# Side-chain changes in a nanobody designed against bacterial thioredoxin

The starting design is a 119-residue nanobody that sits against strand, helix and loop residues of its target, bacterial thioredoxin. All structures and binding effects described here are computed, not measured.

Target sequence: MGERATLVQFSTAFCQPCRATRRILDEVAGMVAGVTHVEVDAEARLDLVRRLGVMRTPTVLVLDAAGRVTRRASGQPRKADVIAALGDAVP

Starting design: QVQLVESGGGMVQPGGSLRLSCAASGFTLSDHQMSWVRRAPGKGPEWVSYINAGGELILYADSVKGRFTISRDNAKNTLYLQMNSLKPEDTALYYCARGPPNPRKASYWGQGTQVTVSS

Computed backbone of the complex, before any changes:
């Protein structure tokens, strides 16, 4: 079975909620088969920030197996909310 | 049957350019997330670039940002990687992959096309 979902995190340097979010998302990606966590430097990708409407860091996008955005969270998410959002992306 | 065929590799001097192509068959390219992955001699696979199905999310490895551009032509069902300002460390076998920006989780791979950058 191939990749099931991707967690894309937008972060900036010296951001404590971004570090906490990284830990949560790495843990979840390790727990759920077929999930990848990717972190994007928001300051290096202002084009994506504008296009995707990222208003604050951290912001987390949940992508399904095709890479389509199915959910987003602005600010540090709760682990349980990430797991629930993955249920929507992973049939 | 899903098939990915890479082409466009070759030998080039530092600072040169190449455009890689990946012809997809057995599926519609724009319905899937796609990546370019490379493997240098004696090294494990390294993710290079990514485009999601919608095309709105495009990512690059830090080592290639500003030099490489991923794109696709849906009418030809073909993925591209434009490589500019090539460096000797870009020498590798380049693969087109159907999957996320993690080479360990790709569903399908091509055979690869060799890129060699040397003086």

Numbering is sequential along each chain, with no antibody scheme. The binder's first recognition loop, CDR1, meets the target loop from Ala65 to Arg68. CDR2 shares that loop and reaches target Arg45 and the helix bearing Leu48, Arg51 and Leu52. CDR3 lies against target Glu3 and the strand bearing Thr36 and Val38. Each step changes the binder and is compared with the current lead, initially the starting design.

Step 1. Changing aspartate 31 to tyrosine and glutamine 33 to phenylalanine has a strongly unfavorable predicted effect on binding. In the current lead, Asp31 forms a salt bridge with target Arg68, and Gln33 hydrogen-bonds to the backbone of target Ala65 and Ala66. Two aromatic rings may suit these polar partners poorly, though the variant cannot be placed reliably.

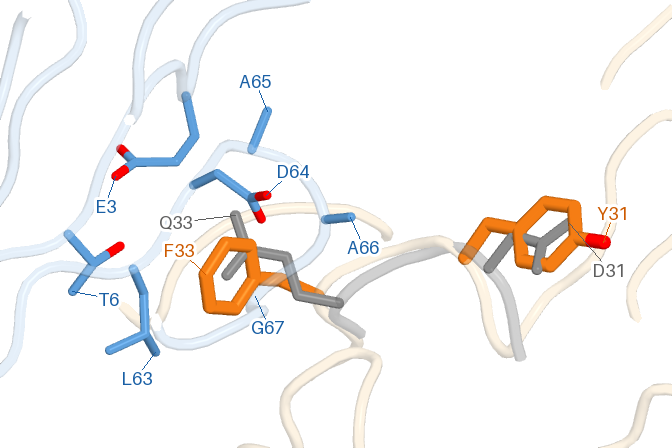
Glutamine 33 to phenylalanine and aspartate 31 to tyrosine near target Ala65 to Gly67, with old side chains gray, new ones orange and target residues blue. Throughout, dashed lines are the polar contacts of just the one model drawn; the text goes by what most predictions agree on, which may be fewer bonds.

Step 2. The variant with proline 100 to threonine and lysine 105 to glycine is set against the current lead, and its modelled binding is far inferior. Both original residues rest against target Glu3, and Lys105 hydrogen-bonds to the target's Val35 backbone. The new pose is uncertain; losing a proline while adding a glycine may loosen CDR3.

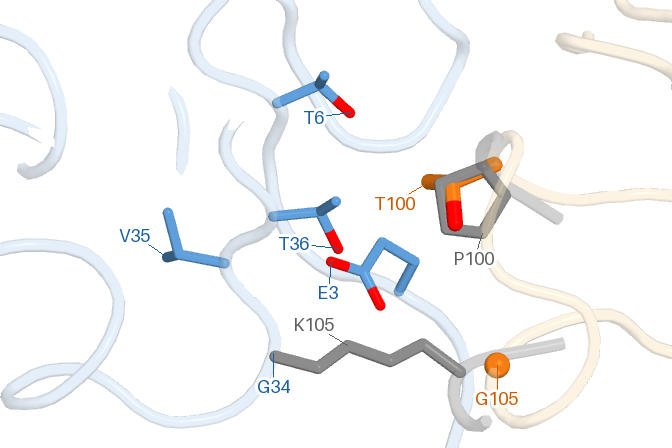
Lysine 105 to glycine and proline 100 to threonine near target Glu3 and Val35.

Step 3. Put simply, leucine 59 to valine with asparagine 102 to threonine is expected to make the binder hold less tightly. Leu59 only grazes target Val38, Val40, Arg45 and Leu48, while Asn102 contacts target Thr36. The shorter, branched replacements may reach less well, but no dependable structure confirms this.

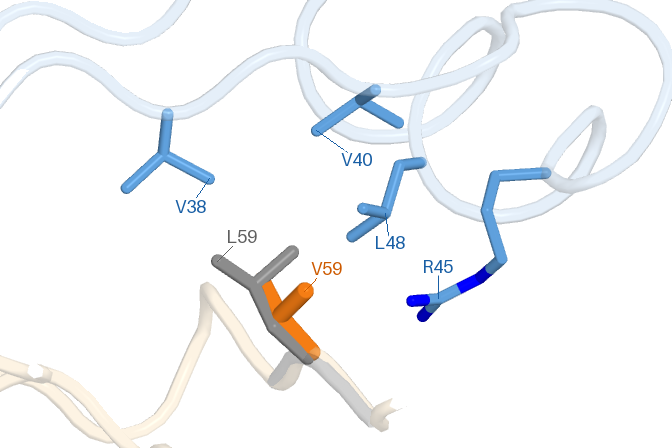
Leucine 59 to valine, overlaid on the earlier pose near target Val38 and Leu48.

Step 4. For proline 101 to methionine and serine 107 to threonine, the predicted outcome is a loss of affinity. Pro101 sits on target Val38, whereas Ser107 hardly reaches target Gly2 and Glu3. The variant's placement is unresolved, but a compact ring may fit this strand better than a flexible chain.

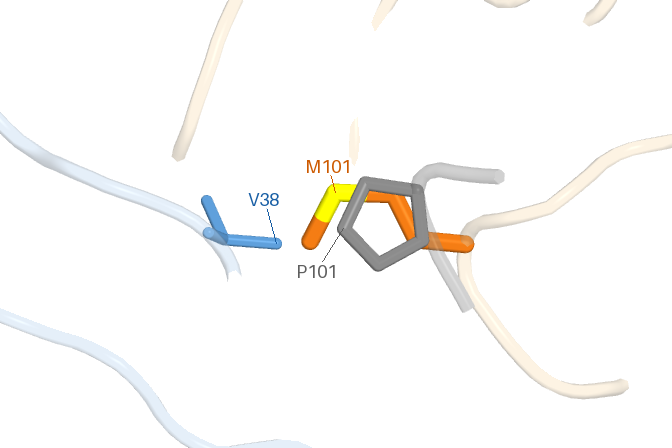
Proline 101 to methionine beside target Val38.

Step 5. With the current lead as the baseline, alanine 53 to isoleucine and leucine 57 to isoleucine raise predicted affinity. Position 53 loses a backbone hydrogen bond to target Ala66 but now covers Gly67 as well as Ala66 and Arg68. Position 57 shifts from target Leu48 to Leu52 and Leu63. Binder Tyr50, Leu59 and Pro101 gain packing against target Leu63, Val38 and Thr6, respectively. This broader, largely nonpolar fit appears to outweigh the binder's loss of the Asp31 salt bridge, a Gln33 backbone bond and Asn52 packing. Both changes are carried forward.

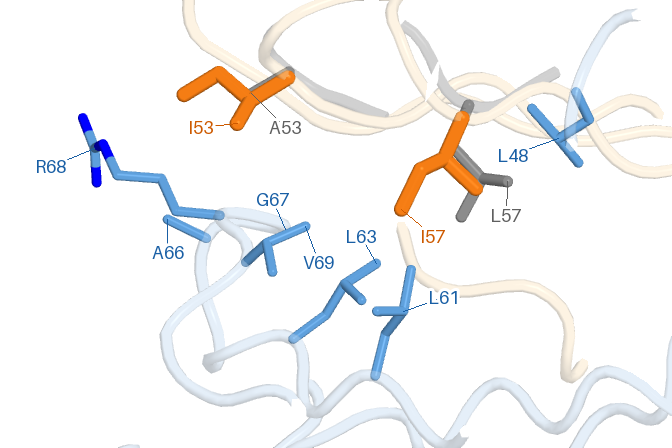
Leucine 57 to isoleucine and alanine 53 to isoleucine among target Leu48, Leu63 and Ala66 to Arg68.

Step 6. Tyrosine 50 to phenylalanine with isoleucine 53 to leucine reads as a large loss in computed affinity. Position 50 still meets target Leu63, position 53 still covers target Ala66 to Arg68, and binder Gln33 regains its backbone bond to target Ala66. These contacts do not explain the loss.

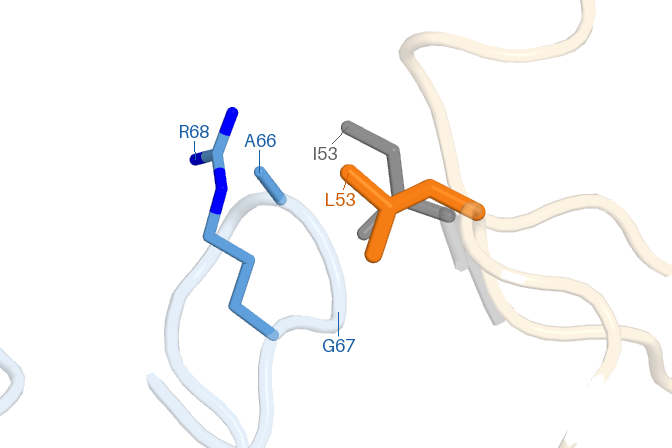
Isoleucine 53 to leucine beside target Ala66, Gly67 and Arg68.

Step 7. The predicted effect of isoleucine 53 to tyrosine and leucine 59 to valine is strongly unfavorable. Ile53 lies along target Ala66 to Arg68 and Leu59 against target Val38, but the variant finds no convincing position. Tyrosine may crowd the loop, or valine may fall short of the strand.

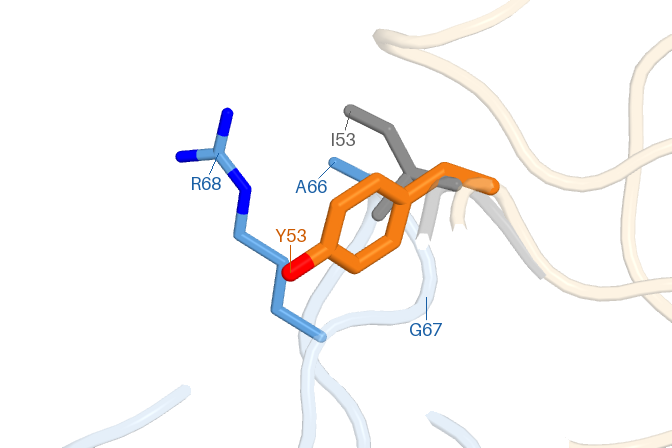
Isoleucine 53 to tyrosine beside target Ala66, Gly67 and Arg68.

Step 8. With proline 100 to arginine and asparagine 102 to serine, modelled binding is about the same as the current lead's. Where Pro100 simply touches target Glu3, arginine adds a salt bridge to it and hydrogen bonds to target Glu3, Gly34 and Thr36. Serine largely gives up the asparagine's contact with target Thr36. The effects may cancel, or the new polar bonds may barely repay the cost of displacing water. Neither change is kept.

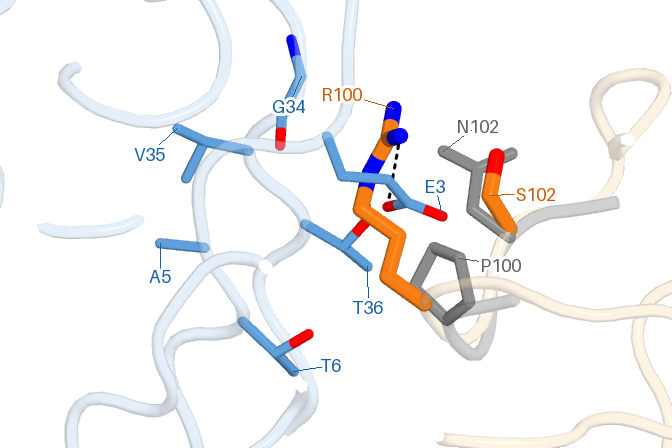
Proline 100 to arginine and asparagine 102 to serine near target Glu3, Gly34 and Thr36.

Step 9. Asparagine 52 to proline with isoleucine 57 to leucine is expected to loosen the binder's hold greatly. Asn52 hydrogen-bonds to the target's Gly67 backbone, and Ile57 contacts target Leu52 and Leu63. No reliable pose emerges. Proline cannot donate a hydrogen bond and may distort CDR2, while leucine may undo the packing gained in step 5.

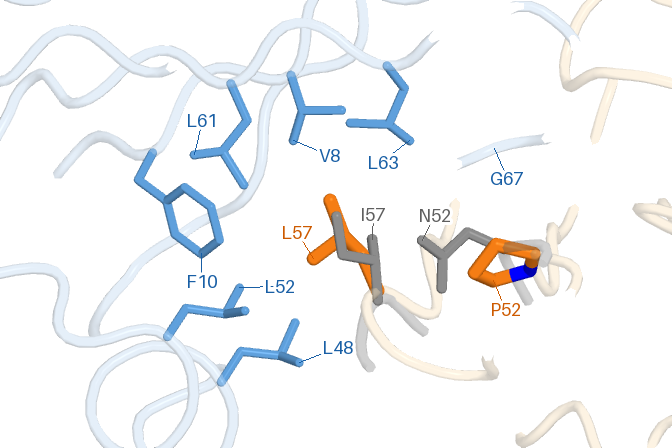
Isoleucine 57 to leucine and asparagine 52 to proline near target Leu52, Leu63 and Gly67.

Step 10. For glutamate 56 to valine and proline 101 to lysine, the prediction is a large loss of affinity. Glu56 leans on target Leu52 and makes a backbone hydrogen bond to Arg51, while Pro101 contacts target Thr6 and Val38. The new contacts are unknown, but a charge beside the target's nonpolar Val38 could be costly.

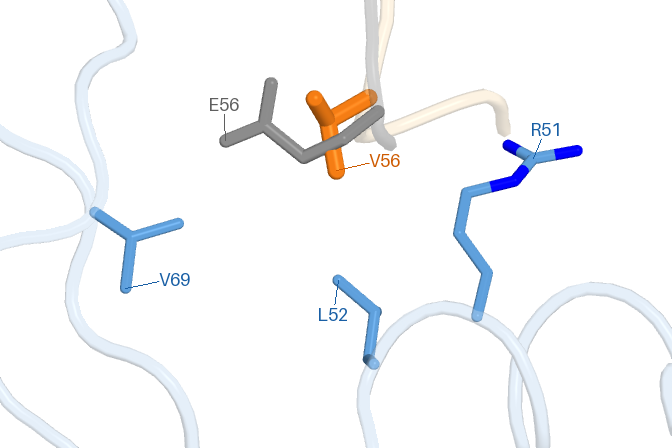
Glutamate 56 to valine, overlaid on the earlier pose near target Arg51 and Leu52.

Step 11. Relative to the current lead, isoleucine 57 to valine and lysine 105 to glycine greatly raise predicted affinity. Valine, one carbon smaller, keeps the contacts with target Leu52 and Leu63. Lys105 rests on target Glu3, whereas glycine only brushes Glu3 and Met1. Binder Ile53 loses contact with target Ala66, and binder Glu56 loses its bond to target Arg51. The contacts do not account for the gain, though smaller residues may let the loops settle with less strain. Both changes are carried forward.

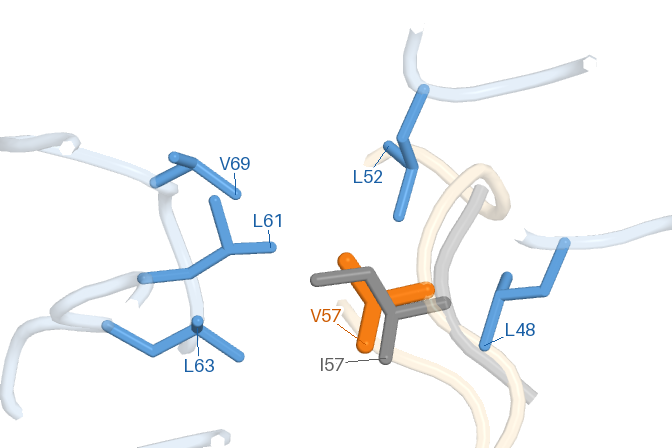
Isoleucine 57 to valine among target Leu48, Leu52, Leu61 and Leu63.

Step 12. Valine 57 to tyrosine with asparagine 102 to glycine points to a steep fall in computed affinity. Val57 fits against target Leu52 and Leu63, and Asn102 now both touches and hydrogen-bonds to target Thr36. The variant's position is uncertain; tyrosine may be too large for the leucine patch, and glycine offers the strand no side chain.

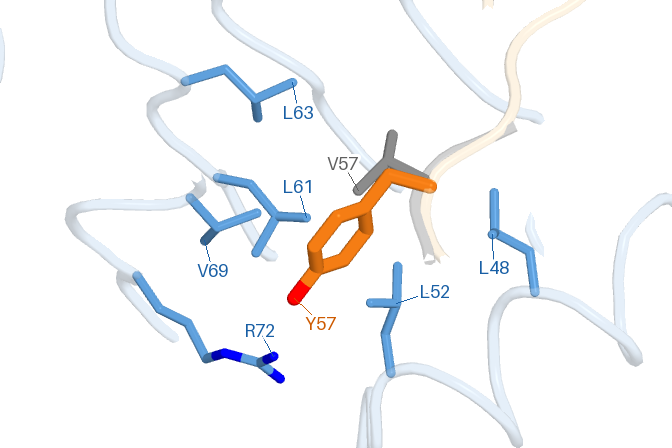
Valine 57 to tyrosine, overlaid on the earlier pose near target Leu52 and Leu63.

Step 13. Changing asparagine 52 to glutamine and glutamate 56 to tyrosine is predicted to be highly unfavorable. Asn52 bonds to the target's Gly67 backbone, and Glu56 lies against target Leu52. A longer amide might overshoot its partner and a ring might crowd the helix, but there is no trustworthy pose to check.

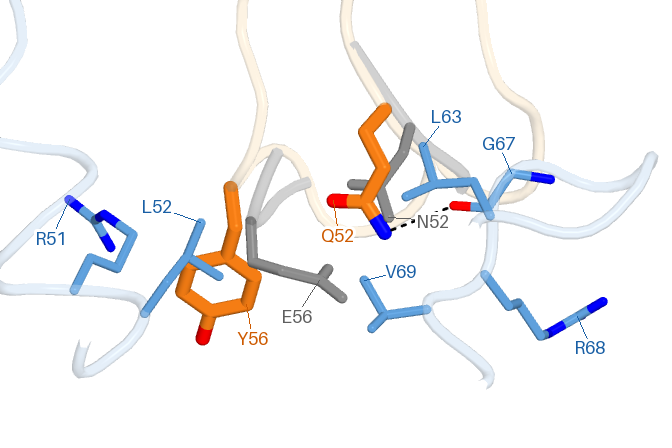
Asparagine 52 to glutamine and glutamate 56 to tyrosine near target Leu52 and Gly67.

Step 14. The variant with isoleucine 53 to alanine and asparagine 102 to glycine is far inferior to the current lead in modelled binding. The changes trim side chains that meet target Gly67 and Arg68 at one site and Thr36 at another. Weakening both sites could explain why no clear pose remains.

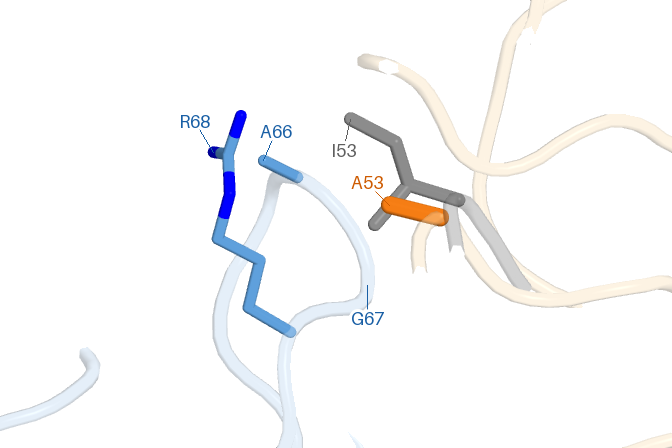
Isoleucine 53 to alanine beside target Ala66, Gly67 and Arg68.

Step 15. Glutamate 56 to tyrosine with leucine 59 to phenylalanine is expected to make the binder stick much less tightly. Glu56 contacts target Leu52, and Leu59 now spans target Val8 and Val38. The variant cannot be positioned with confidence, and either ring may be too bulky.

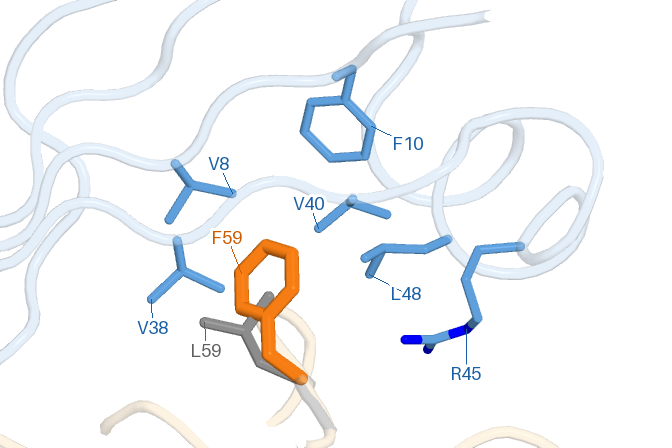
Leucine 59 to phenylalanine, overlaid on the earlier pose near target Val8 and Val38.

Step 16. For valine 57 to isoleucine and arginine 104 to proline, the computed outcome is a large loss of affinity. Val57 meets target Leu52 and Leu63, while Arg104 scarcely reaches target Met1. The new arrangement is unresolved. Isoleucine is accommodated in step 5, so proline may be bending CDR3 unfavorably, although reversing part of step 11 could also contribute.

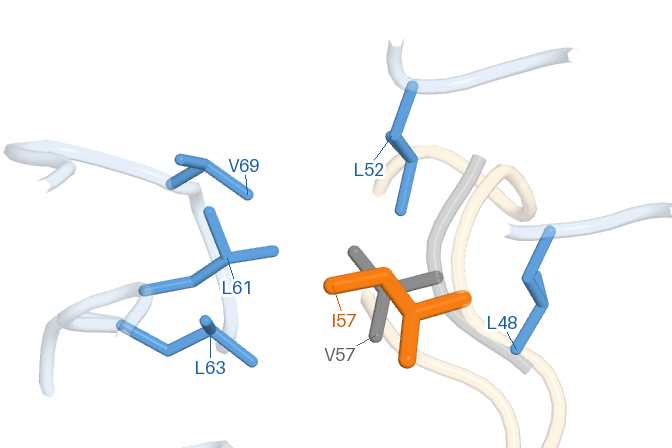
Valine 57 to isoleucine among target Leu48, Leu52, Leu61 and Leu63.

Step 17. Against the current lead, proline 101 to tyrosine and glycine 105 to tyrosine sharply lower predicted affinity. Tyr101 gives up the proline's packing against target Thr6 and Val38 and finds no lasting partner. Tyr105, like the glycine, only skims target Glu3, and binder Leu59 loses target Val8. The added bulk appears to cost contact with the strands.

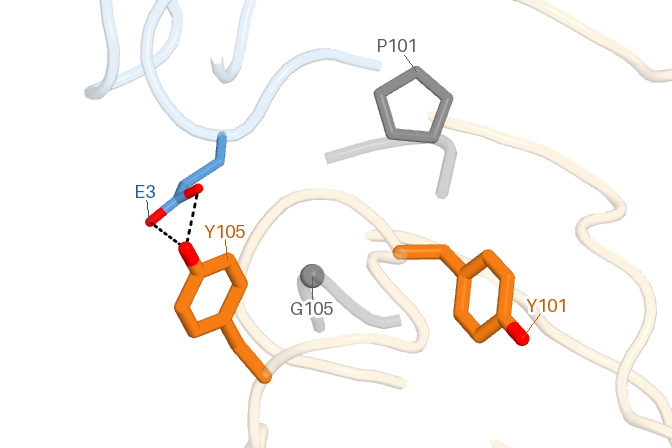
Proline 101 to tyrosine and glycine 105 to tyrosine near target Glu3, with the old binder overlaid on the new pose.

Step 18. Glutamine 33 to leucine with isoleucine 53 to tyrosine amounts to a large expected loss in affinity. Gln33 bonds to the target's Ala65 backbone and touches Ala66 and Gly67, while Ile53 covers target Gly67 and Arg68. No firm pose results. Leucine's lack of a polar group and tyrosine's size are both plausible causes.

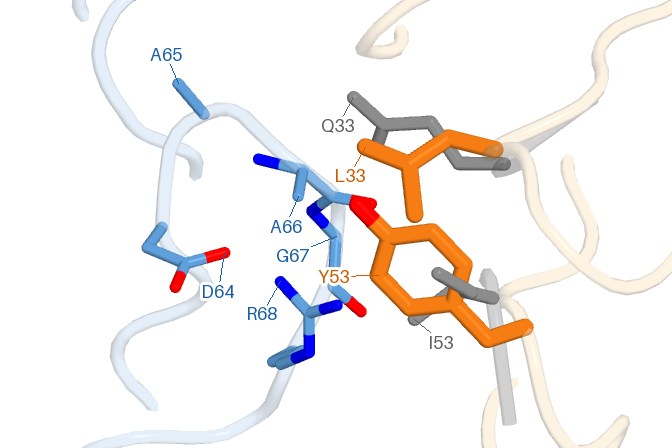
Isoleucine 53 to tyrosine and glutamine 33 to leucine, overlaid on the earlier pose near target Ala65 to Arg68.

Step 19. The modelled effect of isoleucine 53 to histidine and isoleucine 58 to glutamine is strongly unfavorable. Histidine keeps target Arg68 and trades Gly67 for packing and a backbone bond with Ala66. Position 58 retains its backbone bond to target Arg45. Binder Gln33, Asn52 and Glu56 regain contacts with target Ala66, Gly67 and Arg51, respectively. The contacts leave the loss unexplained, showing that added hydrogen bonds need not improve a design.

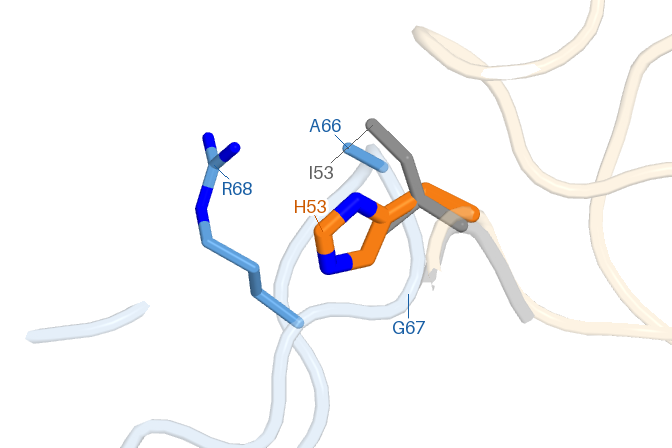
Isoleucine 53 to histidine beside target Ala66, Gly67 and Arg68.

The best design overall comes from step 11 and carries alanine 53 to isoleucine, leucine 57 to valine and lysine 105 to glycine. It is predicted to bind far better than the starting design, with a confidently modelled interface.

Final design: QVQLVESGGGMVQPGGSLRLSCAASGFTLSDHQMSWVRRAPGKGPEWVSYINIGGEVILYADSVKGRFTISRDNAKNTLYLQMNSLKPEDTALYYCARGPPNPRGASYWGQGTQVTVSS

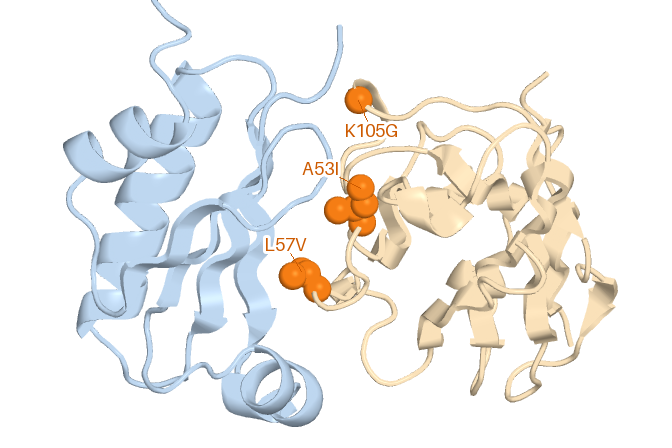
The final complex, with the target pale blue, the binder pale orange and side chains that differ from the start as orange spheres.

Against this target, the predictions favor aliphatic side chains of modest size in CDR2: Val57 against target Leu52 and Leu63, Leu59 against target Val8 and Val38, and Ile53 along target Gly67 and Arg68. Binder Tyr50, Glu56 and Tyr60 add packing against target Leu63, Leu52 and Arg45, respectively, and the backbone at position 58 also bonds to that arginine. The binder's amides at 33 and 52 suit the backbone of the target loop. In CDR3, the favored arrangement has compact Pro101 on target Thr6 and Val38, Asn102 on target Thr36, and Pro100 on target Glu3, although arginine at 100 is tolerated alongside serine at 102. Glycine at 105 is favored together with Val57, but not alongside Thr100 in the starting design.

Because every step pairs two changes, these preferences are inferences. The predictions argue against new aromatic rings at binder positions 33, 53, 56, 57, 59 and 101, new prolines at 52 and 104, and trimming 53 and 102 together.